The target is a flagellar operon protein from Oceanobacillus, or possibly one domain of it.

Target sequence: MVRPIQPIVPPISQEQHIQKAAPKKGAISFRDILQNQQELTISKHAAERMQERNIQLSNQEWQSIQEKVKEAKQKGVKDALVVIDGNAMVVSVKNNTVITALNQSEADKKVFTNIDGTILL

The starting design is a 69-residue helical minibinder: SSEFFDPELTKEEVEDAMKILRPLVEGAGPELVQKYQQLKQKFRNAGDDIDPDEFMDELEELLEEVLRR

In silico complex, binder last:
């Protein structure tokens, strides 16, 4: 069994690497922890394909994707195709991970009737 | 930001992508179903020798064909 390697993870727990990016408040992380526990991970593969394919998501788009993936997870969706601004993202909802991203300018024109979870933004 | 794109793609995540792709392929016609089945068998035969990035690129090519149709 192989886990993804997280380069900034201390030996104690994974949630603390997120808190290091957070500011110096004594309750530094309660809002940040809530967001980070729900935050999608972008695989290295997906990140490289986004760069190669010039796929850029605004912070607002990213937040919308995260909220919709959270809703999908609560409804029992395990896997999703997210269509946003003419791009498609393949997401493992159960693993909270973006697996890859593609340019797909015609994705808005297709009906995806056989998918467990299509997220259209 | 881009500097937080870190974990390597895993075999499990490739399997998840194949599950996402399956219903899309089934809606796109028998030629694409056959390509999907060939990729699935290739994935199964490779076992732990699979290169997840290379295999995912093959799935992406298939997905692009599906979305184009």
């Amino acid at each position: 069994m192989v886990r993804p390697i997280q380069p900034i993870v201390p030996p104690i727990s994974q949630e603390q690497h997120i808190q290091k990016a957070a500011p110096k408040k004594g309750a530094i992380s309660f809002r940040d922890i809530l967001q980070n526990q729900q935050e999608l991970t972008i695989s290295k593969h997906a990140a490289e394909r986004m760069q190669e394919r010039n796929i850029q998501l605004s912070n607002q788009e990213w937040q919308s994707i995260q909220e919709k993936v959270k809703e999908a997870k609560q409804k029992g969706v395990k896997d999703a195709l997210v269509v946003i601004d003419g791009n498609a993202m393949v997401v493992s909802v159960k693993n909270n991970t973006v697996i890859t991203a593609l340019n797909q300018s015609e994705a808005d024109k297709k009906v995806f009737t056989n998918i467990d979870g299509t997220i259209l933004l | 930001s881009s500097e937080f794109f870190d974990p390597e793609l895993t075999k499990e995540e490739v399997e998840d992508a194949m599950k996402i792709l399956r219903p899309l392929v089934e809606g796109a016609g028998p030629e694409l179903v056959q390509k999907y089945q060939q990729l699935k068998q290739k994935f199964r035969n490779a076992g732990d020798d699979i290169d997840p990035d290379e295999f995912m690129d093959e799935l992406e090519e298939l997905l692009e064909e599906v979305l184009r149709r």

The site centers on the target's strand residues Ile99, Thr100 and Leu102. Basic Lys44, Arg49 and Arg53 lie along a neighboring helix with His45, while Asp79, Lys94 and Phe112 border the site elsewhere. All structures and outcomes here are computed predictions, and real binding may differ. Each step mutates the baseline, the best design so far.

## Step 1: positions 60 and 67

Binder Glu60 goes to Asp and Leu67 to Val, both in helix 3. Glu60 hydrogen-bonds to target His45 and Thr100 and pairs with Arg53, while Leu67 rests against Gln104 and Phe112.

Predicted binding is weaker. Asp60 keeps the hydrogen bonds but loses Arg53 and Leu102, and Val67 keeps its partners. Shorter reach may be the cost, though neither mutation is isolated.

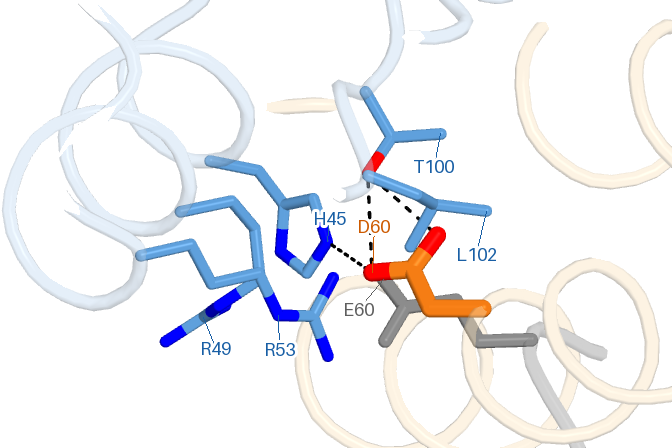
Glu60 to Asp near His45, Arg53 and Thr100, with the old side chain gray, the new one orange and target residues blue. Throughout, dashed lines are the polar contacts of just the one model drawn; some don't hold up in repeat predictions, and the text doesn't count them.

## Step 2: positions 16 and 17

In binder helix 1, Asp16 becomes Leu and Ala17 becomes Glu. Asp16 bonds to target Ser92 and Lys94 but sits near the like-charged Asp79, and Ala17 touches Ile99.

The variant scores far below the baseline and cannot be placed reliably on the target. A charge against nonpolar Ile99 could be responsible, as could the bulk of Leu16.

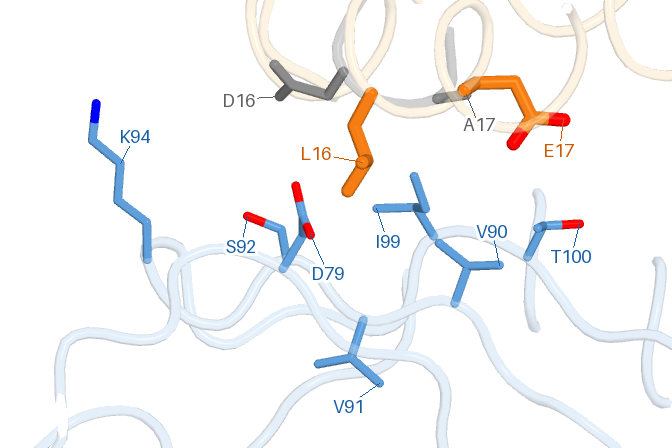
Asp16 to Leu and Ala17 to Glu, with target Asp79, Ser92, Lys94 and Ile99.

## Step 3: position 13

Binder Glu13, which lies against target Thr97 and Ile99, changes to Pro.

This is computed to be highly unfavorable, and no dependable binding mode emerges. Proline lacks a backbone NH and may distort helix 1, besides removing the glutamate's contacts.

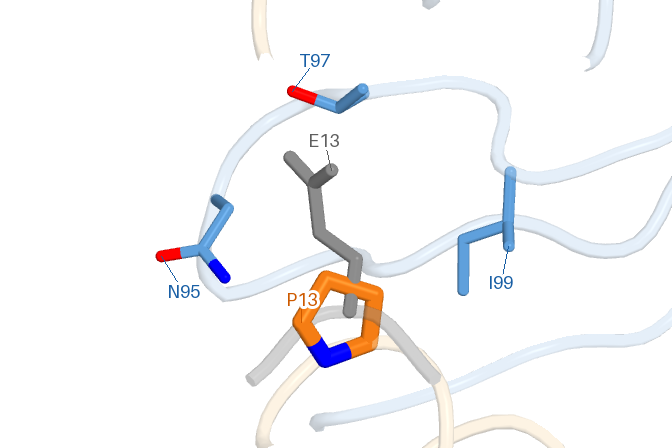
Glu13 to Pro, with target Asn95, Thr97 and Ile99.

## Step 4: positions 12 and 56

The binder mutations are Glu12 to Leu and Met56 to Leu. Glu12 only grazes target Lys94 and Asn95, whereas Met56, in helix 3, nestles against His45, Ile99 and Thr100.

The pair is expected to reduce affinity sharply. Leu12 makes no lasting contact, Leu56 loses Thr100, and binder Asp53 ends up near the like-charged target Glu48. Branched leucine may fit less well than flexible methionine, but losing the acid near Lys94 could also matter.

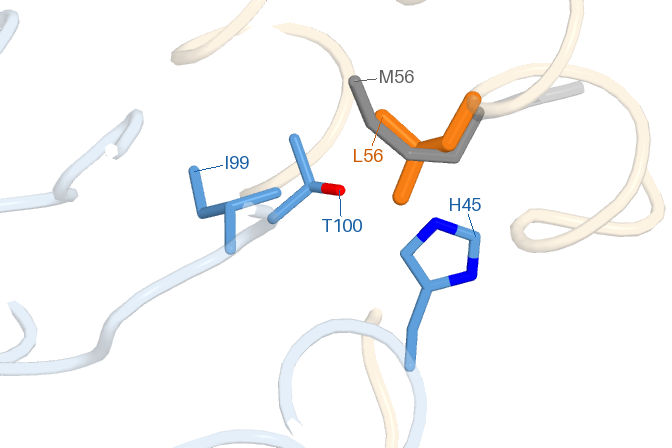
Met56 to Leu, with target His45, Ile99 and Thr100.

## Step 5: positions 16 and 67

Binder Asp16 goes to Ala and Leu67 to Phe. The aspartate sits by target Asp79, Ser92 and Lys94, and the leucine meets Gln104 and Phe112.

Predicted binding is stronger, and both mutations enter the baseline. Ala16 touches Asp79 without charge repulsion, and Phe67 adds Leu102 to its partners. Binder Glu13 also gains a hydrogen bond to Asn95. Relieved repulsion and fuller nonpolar packing are both plausible causes.

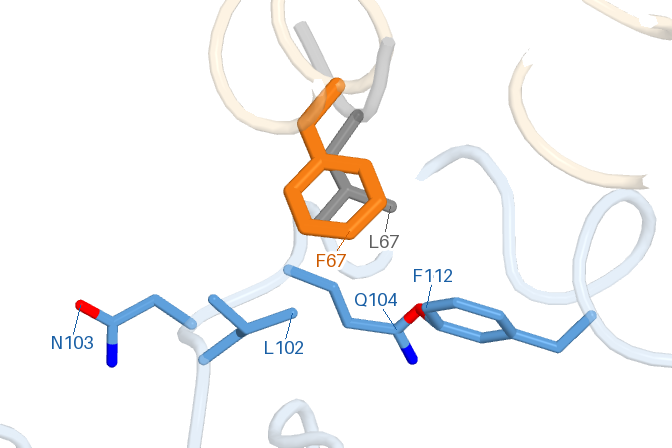
Leu67 to Phe, with target Leu102, Gln104 and Phe112, the old binder overlaid on the new pose.

## Step 6: position 27

Binder Gly27, in helix 1 and without a regular target partner, becomes Gln.

The variant scores level with the baseline and is not kept. Gln27 only brushes target Val111, probably too lightly to matter.

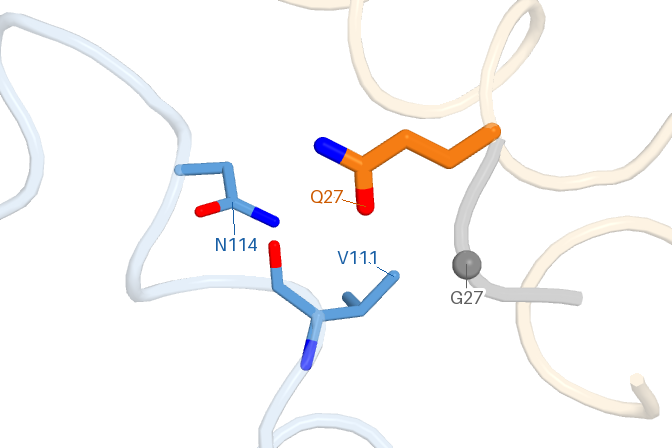
Gly27 to Gln, with target Val111 and Asn114.

## Step 7: positions 13 and 53

Binder Glu13 changes to Lys and Asp53 to Asn. Glu13 bonds to target Asn95 and touches Ile99, and Asp53, in helix 3, hydrogen-bonds to His45.

Predicted binding is much weaker, with the binder's placement left uncertain. Together the mutations remove two acids and add a base, which probably suits this largely basic site poorly.

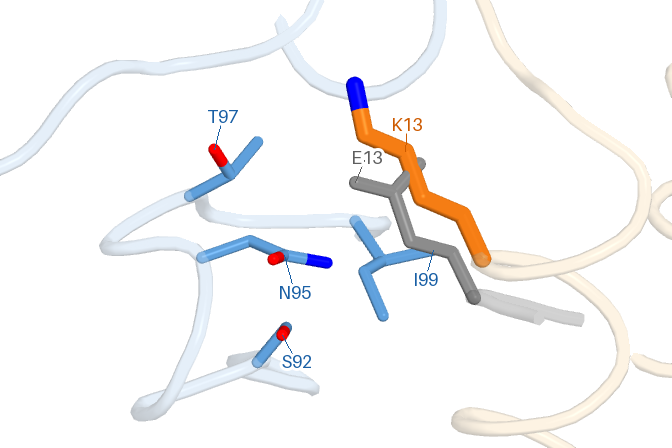
Glu13 to Lys, with target Asn95, Thr97 and Ile99.

## Step 8: positions 13 and 67

Here binder Glu13 becomes Val and Phe67 becomes Gly. The glutamate engages target Asn95 and Ile99, and the ring covers Leu102, Gln104 and Phe112.

The result falls far below the baseline and yields no trustworthy complex. Valine's side chain cannot hydrogen-bond, glycine gives up the ring's packing, and both favor helices less, so either could be responsible.

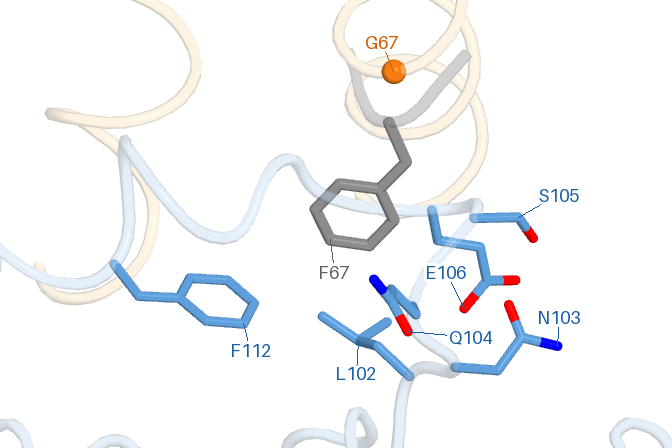
Phe67 to Gly, with target Leu102, Gln104 and Phe112.

## Step 9: position 6

Asp6, in the binder's N-terminal loop and against target Lys44, goes to Gly.

The mutation is computed to be favorable and is carried forward. Gly6 only skims target Ile42, Ser43 and Lys44, but binder Phe4 now reaches Glu48 and Gln51, while binder Glu60 loses a salt bridge to Arg49. Glycine's backbone freedom may let the loop settle along the target helix.

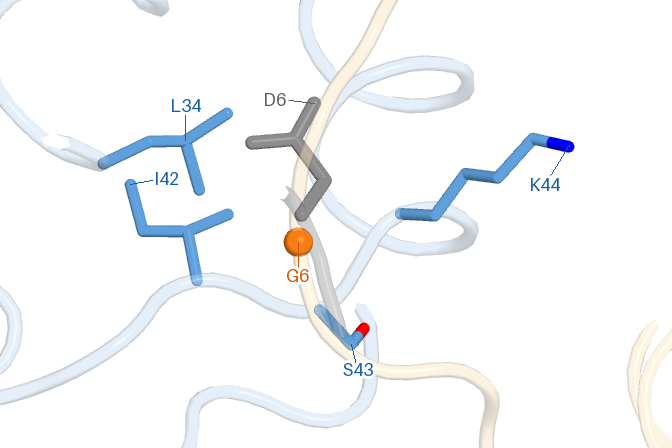
Asp6 to Gly, with target Ile42, Ser43 and Lys44, the old binder overlaid on the new pose.

## Step 10: position 20

Binder Ile20, which contacts target Asp79 and Ala80 from helix 1, is shortened to Val.

Predicted binding is essentially unchanged, so Ile20 stays. Val20 keeps both partners and adds Leu81, suggesting that either branched aliphatic residue fits.

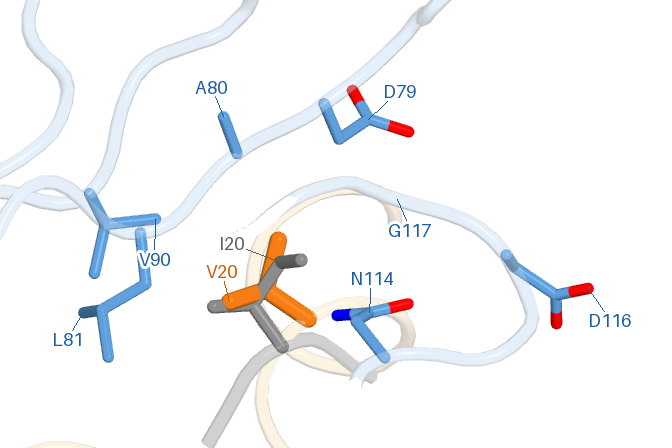
Ile20 to Val, with target Asp79, Ala80 and Leu81.

## Step 11: positions 17 and 24

In binder helix 1, Ala17 goes to Leu and Leu24 to Gln. Ala17 has faint contact with target Val90 and Ile99, and Leu24 leans on Phe112.

A large drop in affinity is expected. Leu17 presses against Val90, Ile99 and Thr100, and Gln24 bonds to the Val111 backbone. However, the binder moves, losing its Glu8 salt bridge to Lys44 and its Ile20 contact with Ala80. Leu17 may wedge helix 1 out of place, though a polar residue beside Phe112 could contribute.

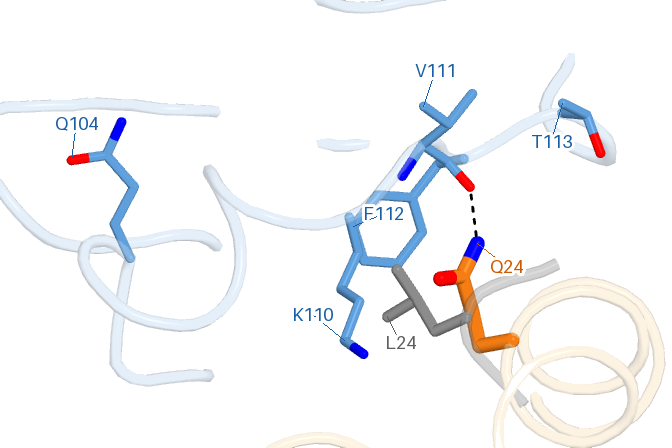
Leu24 to Gln, with target Lys110, Val111 and Phe112.

## Step 12: position 2

Binder Ser2, in the N-terminal loop and clear of the target, becomes Arg.

The mutation is computed to be neutral and is set aside. Arg2 finds no partner either, which probably explains the indifference.

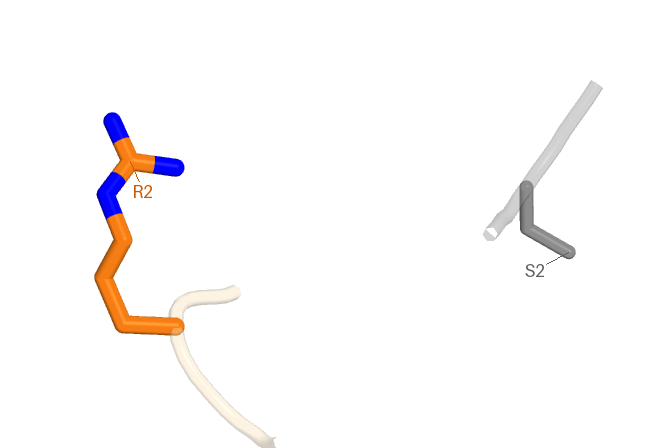
Ser2 to Arg, the old binder overlaid on the new pose, with no target residue near enough to draw.

## Step 13: positions 5 and 48

Two binder loop residues change, Phe5 to Tyr and Asp48 to Glu. Phe5 lightly touches target Ile42 and Lys44, and Asp48 has no consistent contact.

The variant scores about the same as the baseline, which stands. Neither new residue engages the target, and binder Ile20 loses touch with Asp79. These conservative swaps seem too peripheral to matter.

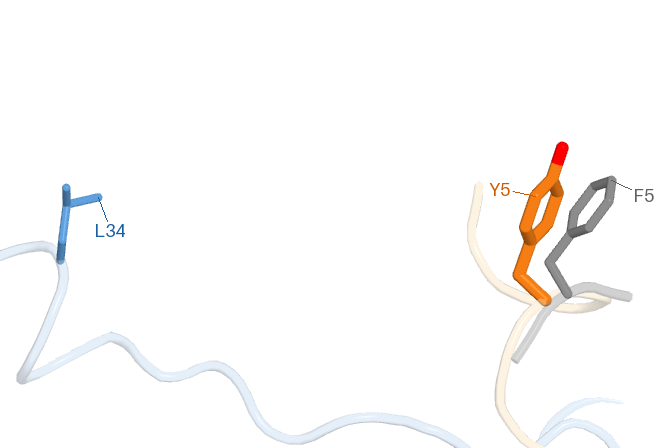
Phe5 to Tyr, with target Leu34.

## Step 14: positions 9 and 20

Binder Leu9 becomes Phe and Ile20 becomes His. Leu9 reaches from the loop to target His45 and Ile99, and Ile20 meets Asp79 and Ala80.

The pair is computed to be very unfavorable, leaving no well-defined binding position. Rigid rings may not fit where aliphatic side chains sat, although one of the two could account for the whole loss.

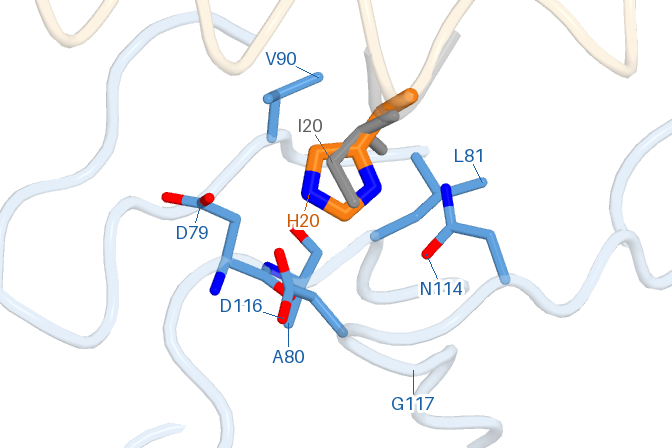
Ile20 to His, with target Asp79, Ala80 and Leu81, the variant overlaid on the earlier pose.

## Step 15: positions 19 and 69

Binder Lys19, in helix 1, goes to Arg, and the C-terminal Arg69 goes to Gln. Neither holds a persistent target contact in the baseline.

The mutations are expected to enhance affinity, and both are kept. Arg19 forms a salt bridge with target Asp79, Gln69 stays free, and binder Phe67 gains Ala88. Arginine's long reach and broad charged group offer a likely reason, but it is not tested alone.

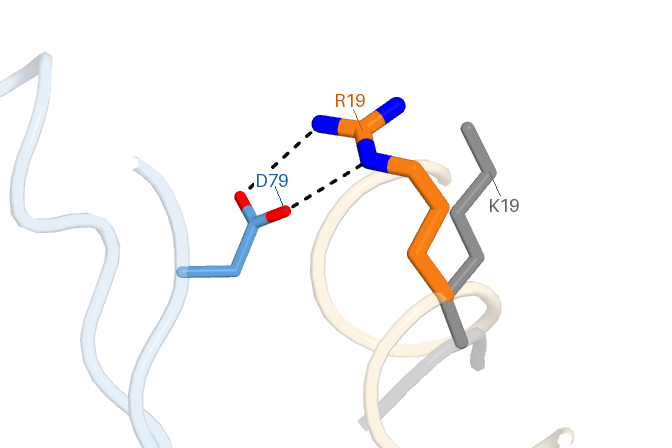
Lys19 to Arg, with target Asp79.

## Step 16: positions 7 and 19

Binder Pro7 changes to Glu and Arg19 to Asn. Pro7 rests on target Thr41 and Ser43 and makes a backbone hydrogen bond with Lys44, while Arg19 pairs with Asp79.

This variant scores below the baseline. Glu7 keeps the backbone bond but loses the ring's contacts, and short, neutral Asn19 no longer reaches Asp79. Either loss could explain the decline.

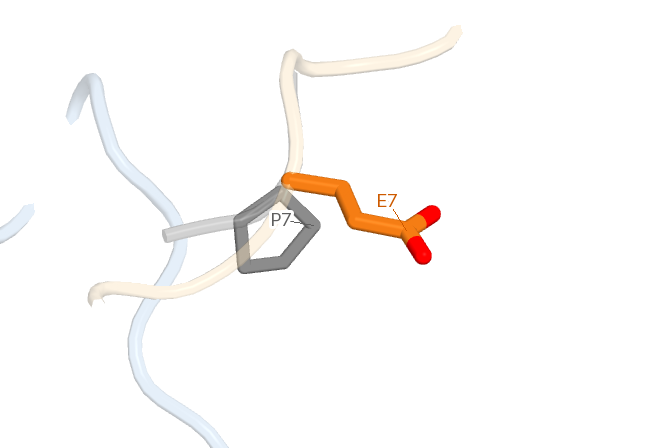
Pro7 to Glu, the old binder overlaid on the new pose, with no target residue near enough to draw.

## What the predictions favor

The best design comes from step 15 and combines Asp6 to Gly, Asp16 to Ala, Lys19 to Arg, Leu67 to Phe and Arg69 to Gln. It scores far above the start, with a confidently predicted interface.

Best design: SSEFFGPELTKEEVEAAMRILRPLVEGAGPELVQKYQQLKQKFRNAGDDIDPDEFMDELEELLEEVFRQ

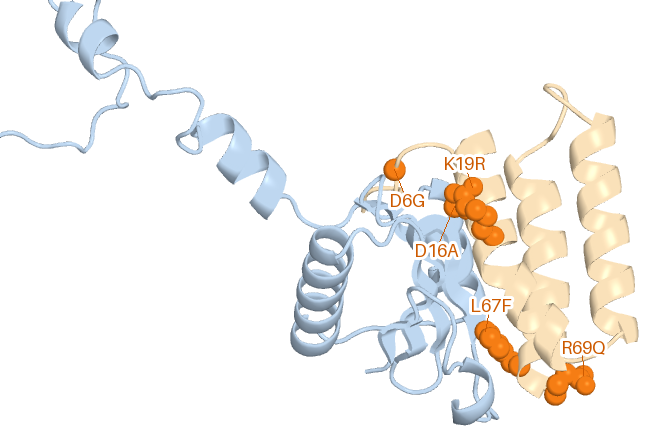
The final complex, target pale blue and binder pale orange, with side chains that differ from the start as orange spheres.

The predictions favor a nonpolar center, with binder Leu9 and Met56 against target His45 and Ile99, Ile or Val at position 20 by Ala80, and Phe67 over Leu102 and Phe112. Around it they favor matched charges: binder Glu8, Glu12, Asp57 and Glu60 face target Lys44, Lys94, Arg49 and Arg53 respectively, and binder Arg19 faces Asp79. Binder Glu13 and Asp53 supply hydrogen bonds to Asn95 and His45. Alanine suits binder positions 16 and 17, and Gly6 beside Pro7 suits the loop.

Changes to avoid in the binder are replacing Glu13, enlarging Ala17, putting rings at 9 and 20, shrinking 60 and 67, and leaving an acid next to target Asp79. Most of this evidence comes from paired mutations, so the role of each single position remains an inference.